The target was the DUF6593 domain-containing protein from Suillineae.

Target sequence: MLPDHQSSRDDHDSELGQATLVNPAPPTSYFMTGTNLKNVTFYAHPGTPLYTITNDGKQTIVNDRRTPGRIAAIFHQREILPNTISFPERNGSAPISVQKWLRRTKLADGTTAFVMRTDYGPYVWKMISSHRQKVYAQCDLDRPIASCSFHTTLSNGKPVFLLEYDAEPLREDILVAYLLQRQRVMSEDRLIDVFVGSPAG

Starting minibinder sequence: HRPLTPEEFAGSPLFRRLRARYAEMLREWRREAIAARGGETTPAAEAEDDEEVDEAFELFDRTMLTPRNMERLIAFGNQ

Predicted starting complex, target first:
């Protein structure tokens, strides 16, 4: 029995990718350890962190662990104003409103979704279930490129991301958008707490 | 009986009072922002502050007009 004979990789994928039998790489699984976004490690292989996420009460910092000293993103928390995000190592590193970078919208079918801005164009986060969202290019809402878990517990030994091979250039943006969405859910009550969380109550 | 719709609540005296209180908080923030710049006010800085305030009201409305938060605000307002 000879089940393990591999086909060679085809470097001519520009012309052949349309109608031929192609065996794309399986999606890559990514994991997180930690809780509540205070001290979280994002990785594919244990012991080799890709990002660490820290929170000092005013800022959440997404640190790149493969490029020492590089900060991928900073989330700036504000008490009564919308939060902002900056990307210190990118062109246009000035803070931008989270609402502009990860914009809430309605799809043609009426469902609520989020559109993230990337250097590769707009990508749409669509809720598939109460604990899972999928990411699509805005131009191709039939082909998900990532699947992300929003379960309450991060460190349960199961992948938080499944990224298709062609989503790997978007990995950092997907991570940032994911963290913003988790932080938004955790912080949605802060503004109302200003009004109803009075000392009397 | 029947819960209020977001549209009905948005027109209520309670919601309008809370929104006016928020507007007062934003004016205080703006004064502090100007003071932090040494009191300097330019057309560009004013435009940035205007944009911040517009986005803040959008956030307020979206946050407060969910079914859960409308219930919390109504309960608070009946105290």
């Amino acid at each position: 029995m000879l089940p393990d004979h591999q086909s060679s990789r085809d470097d001519h994928d520009s012309e052949l990718g349309q109608a031929t039998l192609v065996n794309p790489a399986p999606p890559t699984s990514y994991f997180m350890t930690g809780t509540n976004l205070k001290n979280v490690t994002f990785y594919a292989h244990p012991g080799t962190p890709l990002y660490t996420i820290t929170n000092d009460g005013k800022q959440t910092i997404v640190n790149d662990r493969r490029t020492p000293g590089r900060i991928a993103a900073i989330f700036h928390q504000r008490e009564i104003l919308p939060n902002t995000i900056s990307f210190p190592e990118r062109n246009g590193s000035a803070p931008i409103s989270v609402q502009k970078w990860l914009r809430r919208t309605k799809l043609a079918d009426g469902t609520t979704a989020f559109v993230m801005r990337t250097d590769y164009g707009p990508y749409v986060w669509k809720m598939i279930s109460s604990h899972r969202q999928k990411v699509y290019a805005q131009c191709d809402l039939d082909r998900p490129i990532a699947s992300c878990s929003f379960h309450t517990t991060l460190s349960n030994g199961k992948p938080v991301f499944l990224l298709e091979y062609d989503a790997e250039p978007l990995r950092e943006d997907i991570l940032v958008a994911y963290l913003l969405q988790r932080q938004r859910v955790m912080s949605e009550d802060r503004l109302i707490d200003v009004f109803v969380g009075s000392p009397a109550g | 009986h029947r819960p209020l719709t977001p549209e009905e609540f948005a027109g209520s005296p309670l919601f309008r009072r809370l929104r006016a209180r928020y507007a007062e908080m934003l004016r205080e923030w703006r004064r502090e922002a100007i003071a932090a710049r040494g009191g300097e006010t330019t057309p560009a800085a004013e435009a940035e502050d205007d944009e911040e305030v517009d986005e803040a009201f959008e956030l307020f409305d979206r946050t407060m007009l969910t079914p859960r938060n409308m219930e919390r605000l109504i309960a608070f307002g009946n105290q």

All structures and outcomes described here came from computational predictions, and none was measured in an experiment.

The first substitution, L59Y in helix 3 of the binder, was predicted to boost binding. Leucine had rested against target P82 and L191. Tyrosine kept both contacts, reached target L81 and formed a hydrogen bond to the backbone of target S187. The site probably suited a large ring that could cover nonpolar surface while offering a hydroxyl to the main chain. This variant became the parent.

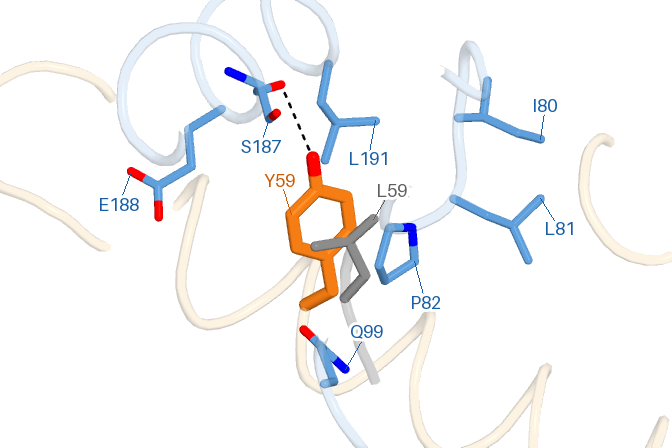
L59Y with target L81, P82, S187 and L191, showing the old side chain in gray, the new one in orange and target residues in blue. Only one of the repeated predictions is pictured each time, with dashes for its possible hydrogen bonds; the discussion ignores those that don't recur across predictions.

With L26V/R72T/F76M, predicted affinity stayed about level. In helix 2, valine lost the leucine's contact with target L81 and only grazed I80. In helix 4, threonine still touched target I192 but gave up the arginine's salt bridge to D193, while methionine took over the contact with target V196. The lost interactions appeared dispensable, although opposing effects could have cancelled. The parent was kept.

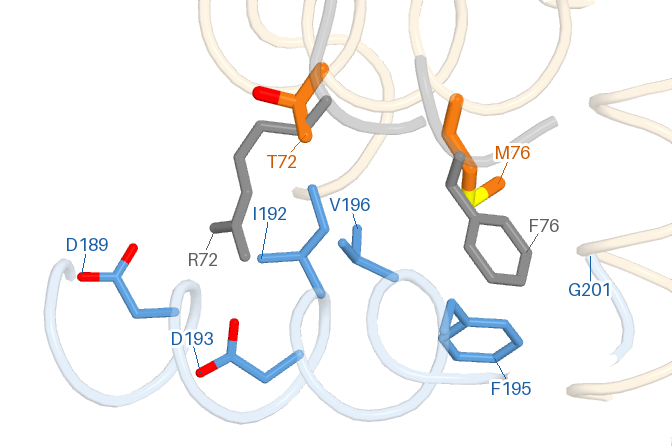
R72T and F76M near target I192, D193 and V196.

F76W alone made little difference to predicted binding and was not adopted. Tryptophan lay against target V196, as phenylalanine had, so the larger ring found no new partner. Elsewhere, binder R21 lost contact with target F195.

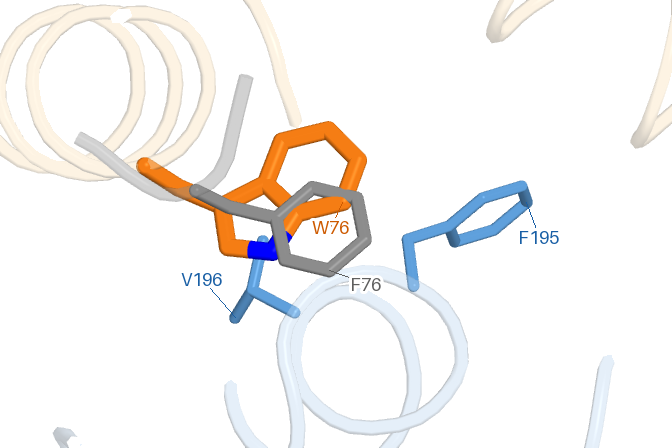
F76W beside target F195 and V196.

M25L, in helix 2, left predicted affinity essentially unchanged. Methionine had touched target I80 and V194, whereas the shorter, branched leucine reached only I80, suggesting that the V194 contact contributed little. Methionine stayed in the parent.

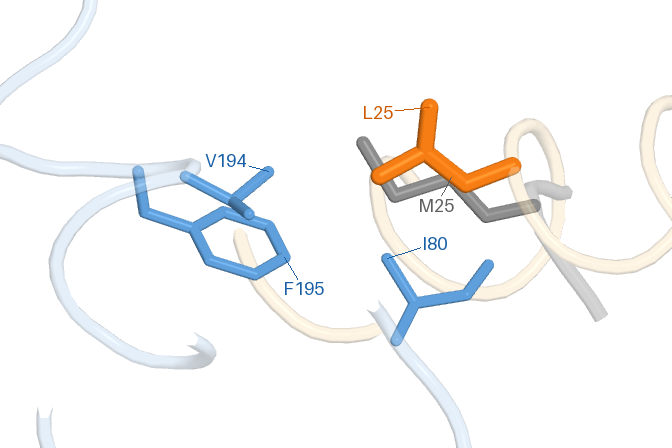
M25L with target I80, V194 and F195.

E51K/E55N/Y59I, all in helix 3, was predicted to diminish binding sharply. Lysine reversed the charge at binder position 51 and broke the salt bridge to target K100. Asparagine touched target Q99 but lost the glutamate's hydrogen bonds to S97 and Q99. Isoleucine met only target E188, giving up the tyrosine's contacts with L81, P82 and L191 and its bond to S187. Any of these losses could have mattered, and the variant was dropped.

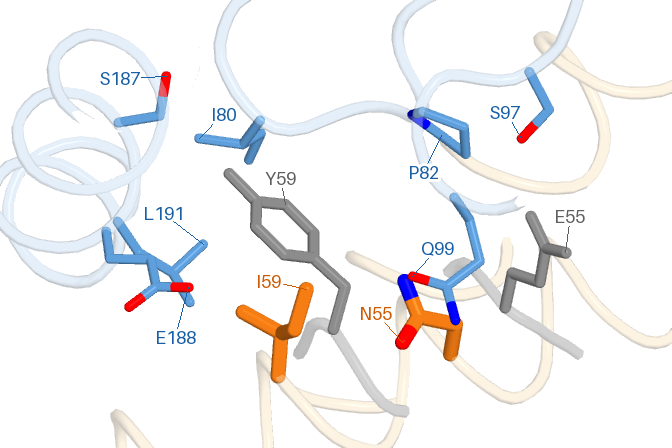
Y59I and E55N among target P82, S97, Q99, S187, E188 and L191.

Predicted affinity held steady with E51D. Aspartate preserved the salt bridge to target K100 without the glutamate's additional packing against that lysine, so side-chain length seemed unimportant here as long as the charge remained. The parent did not change.

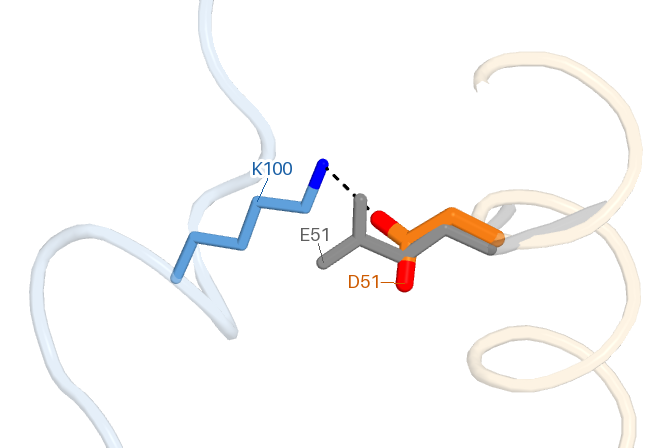
E51D opposite target K100.

For L14V/M25K/Y59Q, predicted affinity fell steeply, and the variant was set aside. Binder position 14 had no stable target contact before or after. Lysine at 25 kept target I80 but lost V194, placing a charge beside nonpolar surface. Glutamine at 59 retained only target P82, losing L81, L191 and the S187 hydrogen bond. Binder Y22 and A56 also lost contact with target L191 and L81, respectively. This second large drop without Y59 suggested that the ring mattered, though neither variant isolated its removal.

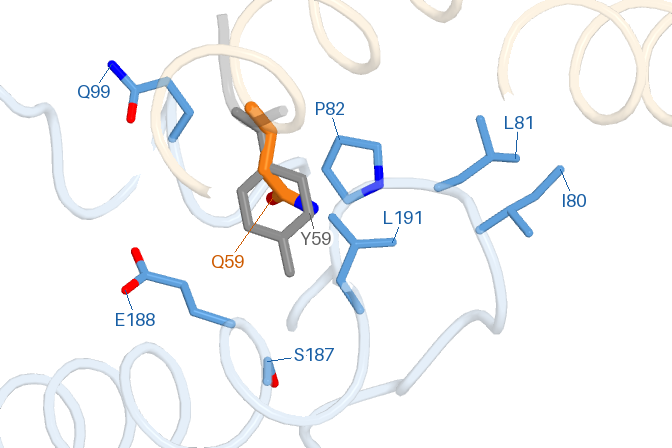
Y59Q with target L81, P82, S187 and L191.

With A33Q/T63V, predicted affinity rose, and this variant became the new parent. Binder position 33, in helix 2, made no lasting target contact as either residue. In helix 3, valine sat against target E188 and L191 just as threonine had, and binder Y59 gained a contact with target Q99. Exchanging a hydroxyl for a methyl group plausibly suited the nonpolar L191 surface, but the two substitutions were not tested separately.

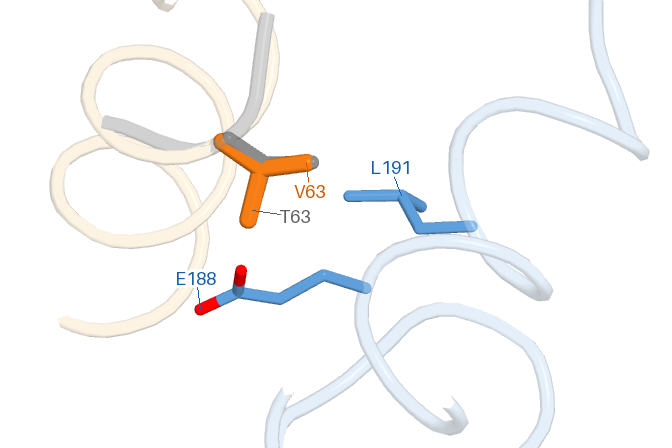
T63V next to target E188 and L191.

E55S/M64Y was predicted to diminish binding greatly and was not carried forward. Serine lost the hydrogen bond to target S97 but bonded to Q99. Tyrosine, in helix 3, kept the methionine's contacts with target L191, I192 and F195 and added a hydrogen bond to the L191 backbone. Further contacts appeared elsewhere, so the contacts alone did not explain the drop. Loss of the acid at 55 or crowding by a rigid ring at 64 may have contributed.

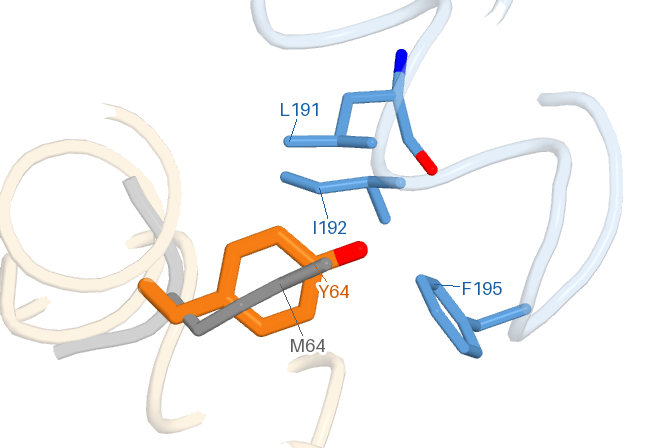
M64Y against target L191, I192 and F195.

E52Q/R62P/V63A brought a large fall in predicted affinity and was discarded. The variant could not be placed reliably on the target, leaving its contacts unknown. In the parent, E52 had formed a salt bridge with target R78, R62 had bonded to target Q99 and E188, and V63 had touched target E188 and L191. The substitutions removed two charges and some nonpolar bulk, and proline, which lacks a backbone amide hydrogen, may also have distorted helix 3.

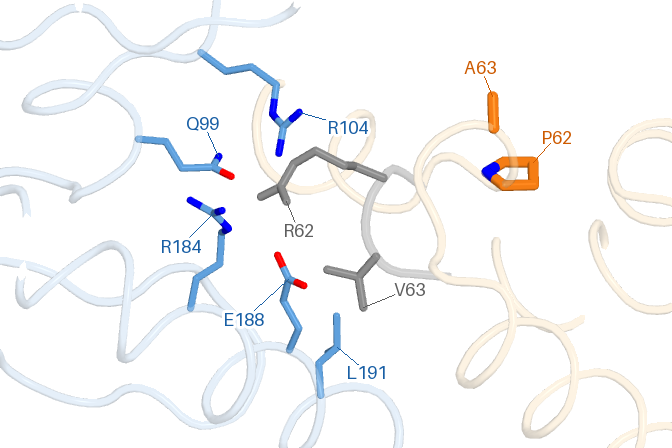
R62P and V63A, with the variant overlaid on the parent's pose, near target Q99, R104, E188 and L191.

E55T/A56V, at adjacent positions in helix 3, was predicted to diminish binding. Threonine made a backbone hydrogen bond with target Q99 but lost the bond to S97. Valine kept the alanine's contact with target L81 and added P82. As with asparagine and serine, a neutral residue at 55 lacked the S97 bond, although extra bulk at 56 or the low helix propensity of two beta-branched residues could also have been responsible. The parent was retained.

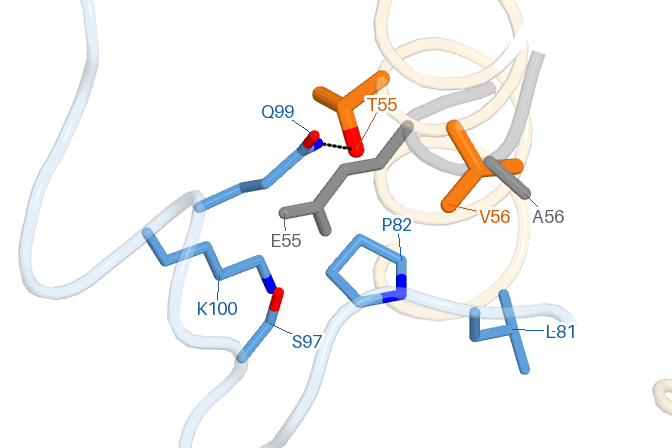
E55T and A56V with target L81, P82, S97 and Q99.

With Y22A/M64R, predicted affinity fell far below the parent's, and neither substitution was kept. No trustworthy binding arrangement emerged. In the parent, Y22 in helix 2 had hydrogen-bonded to the backbone of target I80 and touched I80 and F195, while M64 had covered target L191, I192 and F195. Removing the ring and bringing a charge to this nonpolar patch were both plausible causes.

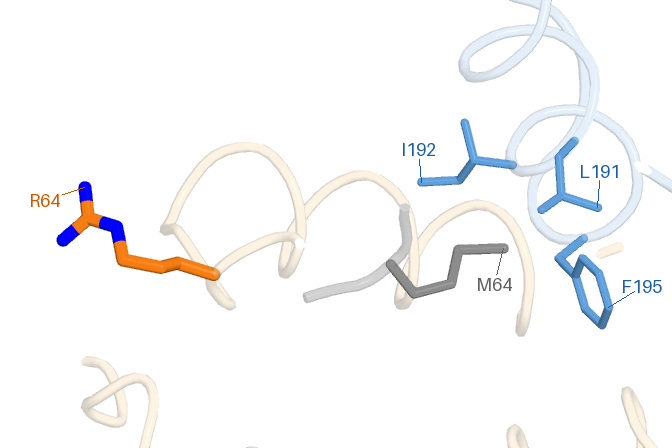
M64R, with the variant superimposed on the parent's pose, beside target L191, I192 and F195.

E51D/E55D/N69A was predicted to boost binding, and all three substitutions passed into the parent. D51 maintained the salt bridge to target K100. D55 kept the hydrogen bond to target S97 and replaced simple contact with Q99 by side-chain and backbone hydrogen bonds. In helix 4, alanine touched target I192 as asparagine had, and binder V63 now reached I192 too. Since E51D alone had been neutral earlier, the gain more likely came from the shorter acid at 55, the small nonpolar residue at 69, or both.

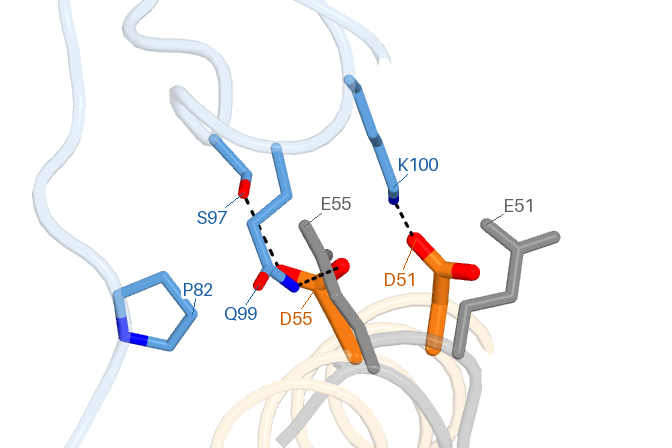
E55D and E51D near target S97, Q99 and K100.

L65H/F76W produced no clear shift in predicted affinity and was not adopted. Binder position 65, in helix 3, had no consistent target partner either way. Tryptophan this time extended beyond target V196 to F195, S198, P199 and A200, with a hydrogen bond to the S198 backbone. Most of these additions lay near the end of the target chain, where flexibility may have limited their value.

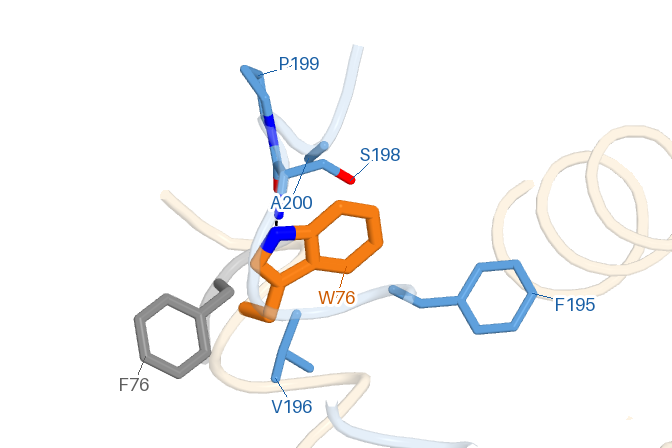
F76W with target F195, V196, S198, P199 and A200.

F57Y was predicted neither to boost nor to diminish binding appreciably. Neither ring at this helix 3 position engaged the target steadily, so the added hydroxyl apparently had no partner there. Binder Y22 lost contact with target L191 at no evident cost, and the parent stood.

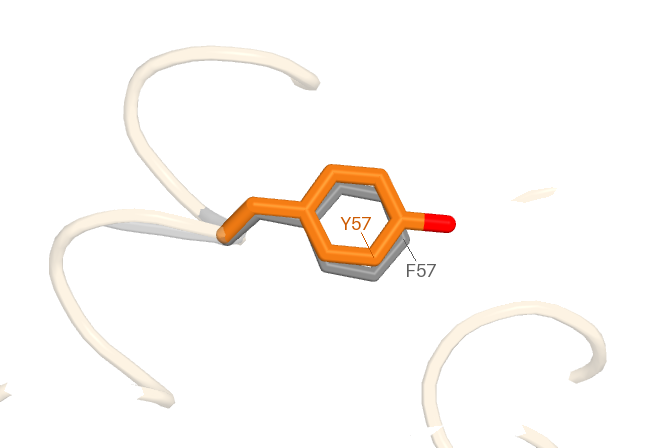
F57Y on the binder, with no target residue close enough to draw.

For L26A/D55E, predicted affinity fell, and the parent was kept. Alanine in helix 2 lost the leucine's contact with target L81 and only brushed I80, and binder A56 lost touch with L81 as well. Glutamate at 55 still hydrogen-bonded to target S97 and Q99 and now lay against P82, Q99 and K100, but it lacked the aspartate's backbone hydrogen bond with Q99. Because the earlier variant containing L26V had lost the same L81 contacts at no clear cost, a poorer fit of the longer acid seemed the likelier cause, though the deeper truncation to alanine could also have contributed.

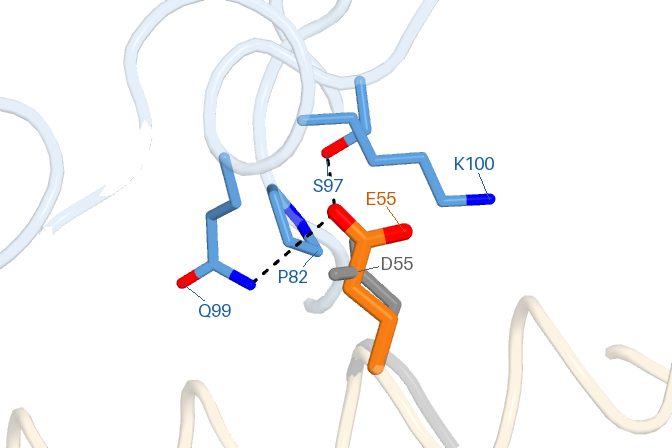
D55E with target P82, S97, Q99 and K100.

M25L, tried on the updated parent, again left predicted affinity about the same and was not taken up. Leucine retained target I80 and F195 but lost V194, while binder E58 gained a salt bridge with target R103. Either nonpolar side chain seemed adequate at this position.

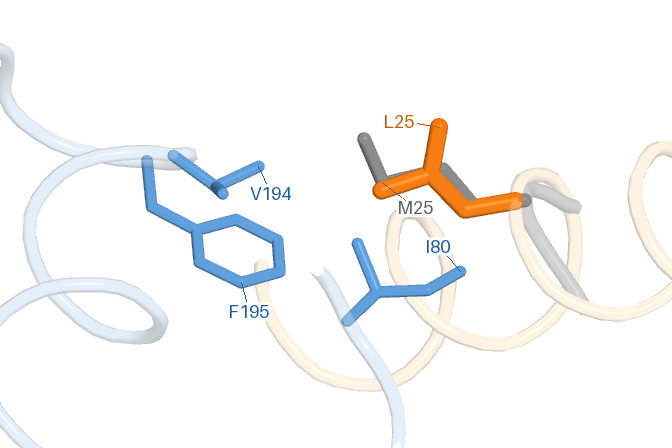
M25L alongside target I80, V194 and F195.

The best design overall was A33Q/E51D/E55D/L59Y/T63V/N69A, with a confidently modelled interface and a predicted affinity far above that of the starting minibinder.

Final sequence: HRPLTPEEFAGSPLFRRLRARYAEMLREWRREQIAARGGETTPAAEAEDDDEVDDAFEYFDRVMLTPRAMERLIAFGNQ

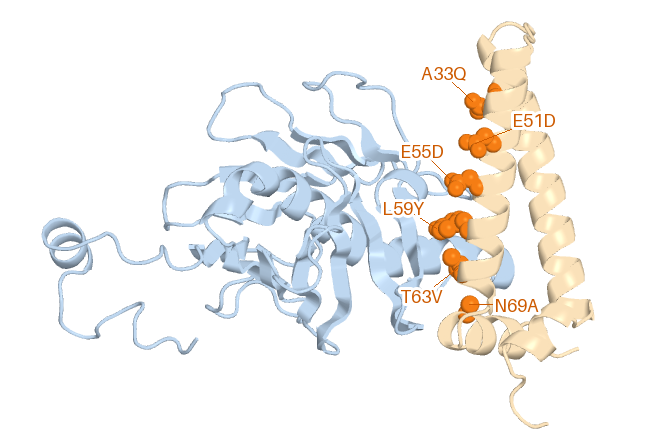
The whole final complex, with the target in pale blue, the binder in pale orange and side chains that differ from the start as orange spheres.

Taken together, the predictions favored a binder that covered two nonpolar stretches of the target: the I80, L81 and P82 loop, and the helical face bearing L191, I192 and F195. Tyrosine at binder position 59 spanned both and bonded to the backbone of target S187, and it was the only gain traced to a single substitution. Around it, the favored binder had an aromatic hydrogen-bond donor in Y22, methionine or leucine at 25, valine at 63, a flexible nonpolar methionine at 64 and alanine at 69. Apart from position 25, support for these choices came from combined substitutions.

At the polar edge, the predictions favored an acid at binder position 55, probably best as aspartate, to bond with target S97 and Q99, and either acid at 51 opposite target K100. Binder E52 and R62 supplied complementary charges for target R78 and E188.

The changes to avoid, each seen only in combination, were replacing binder Y59 with isoleucine or glutamine, removing the Y22 ring, placing a positive charge at 25 or 64 or a tyrosine at 64, neutralizing or reversing the interface acids, and putting proline in helix 3. Enlarging the ring at 76 or altering the noncontacting positions 57 and 65 brought no predicted benefit.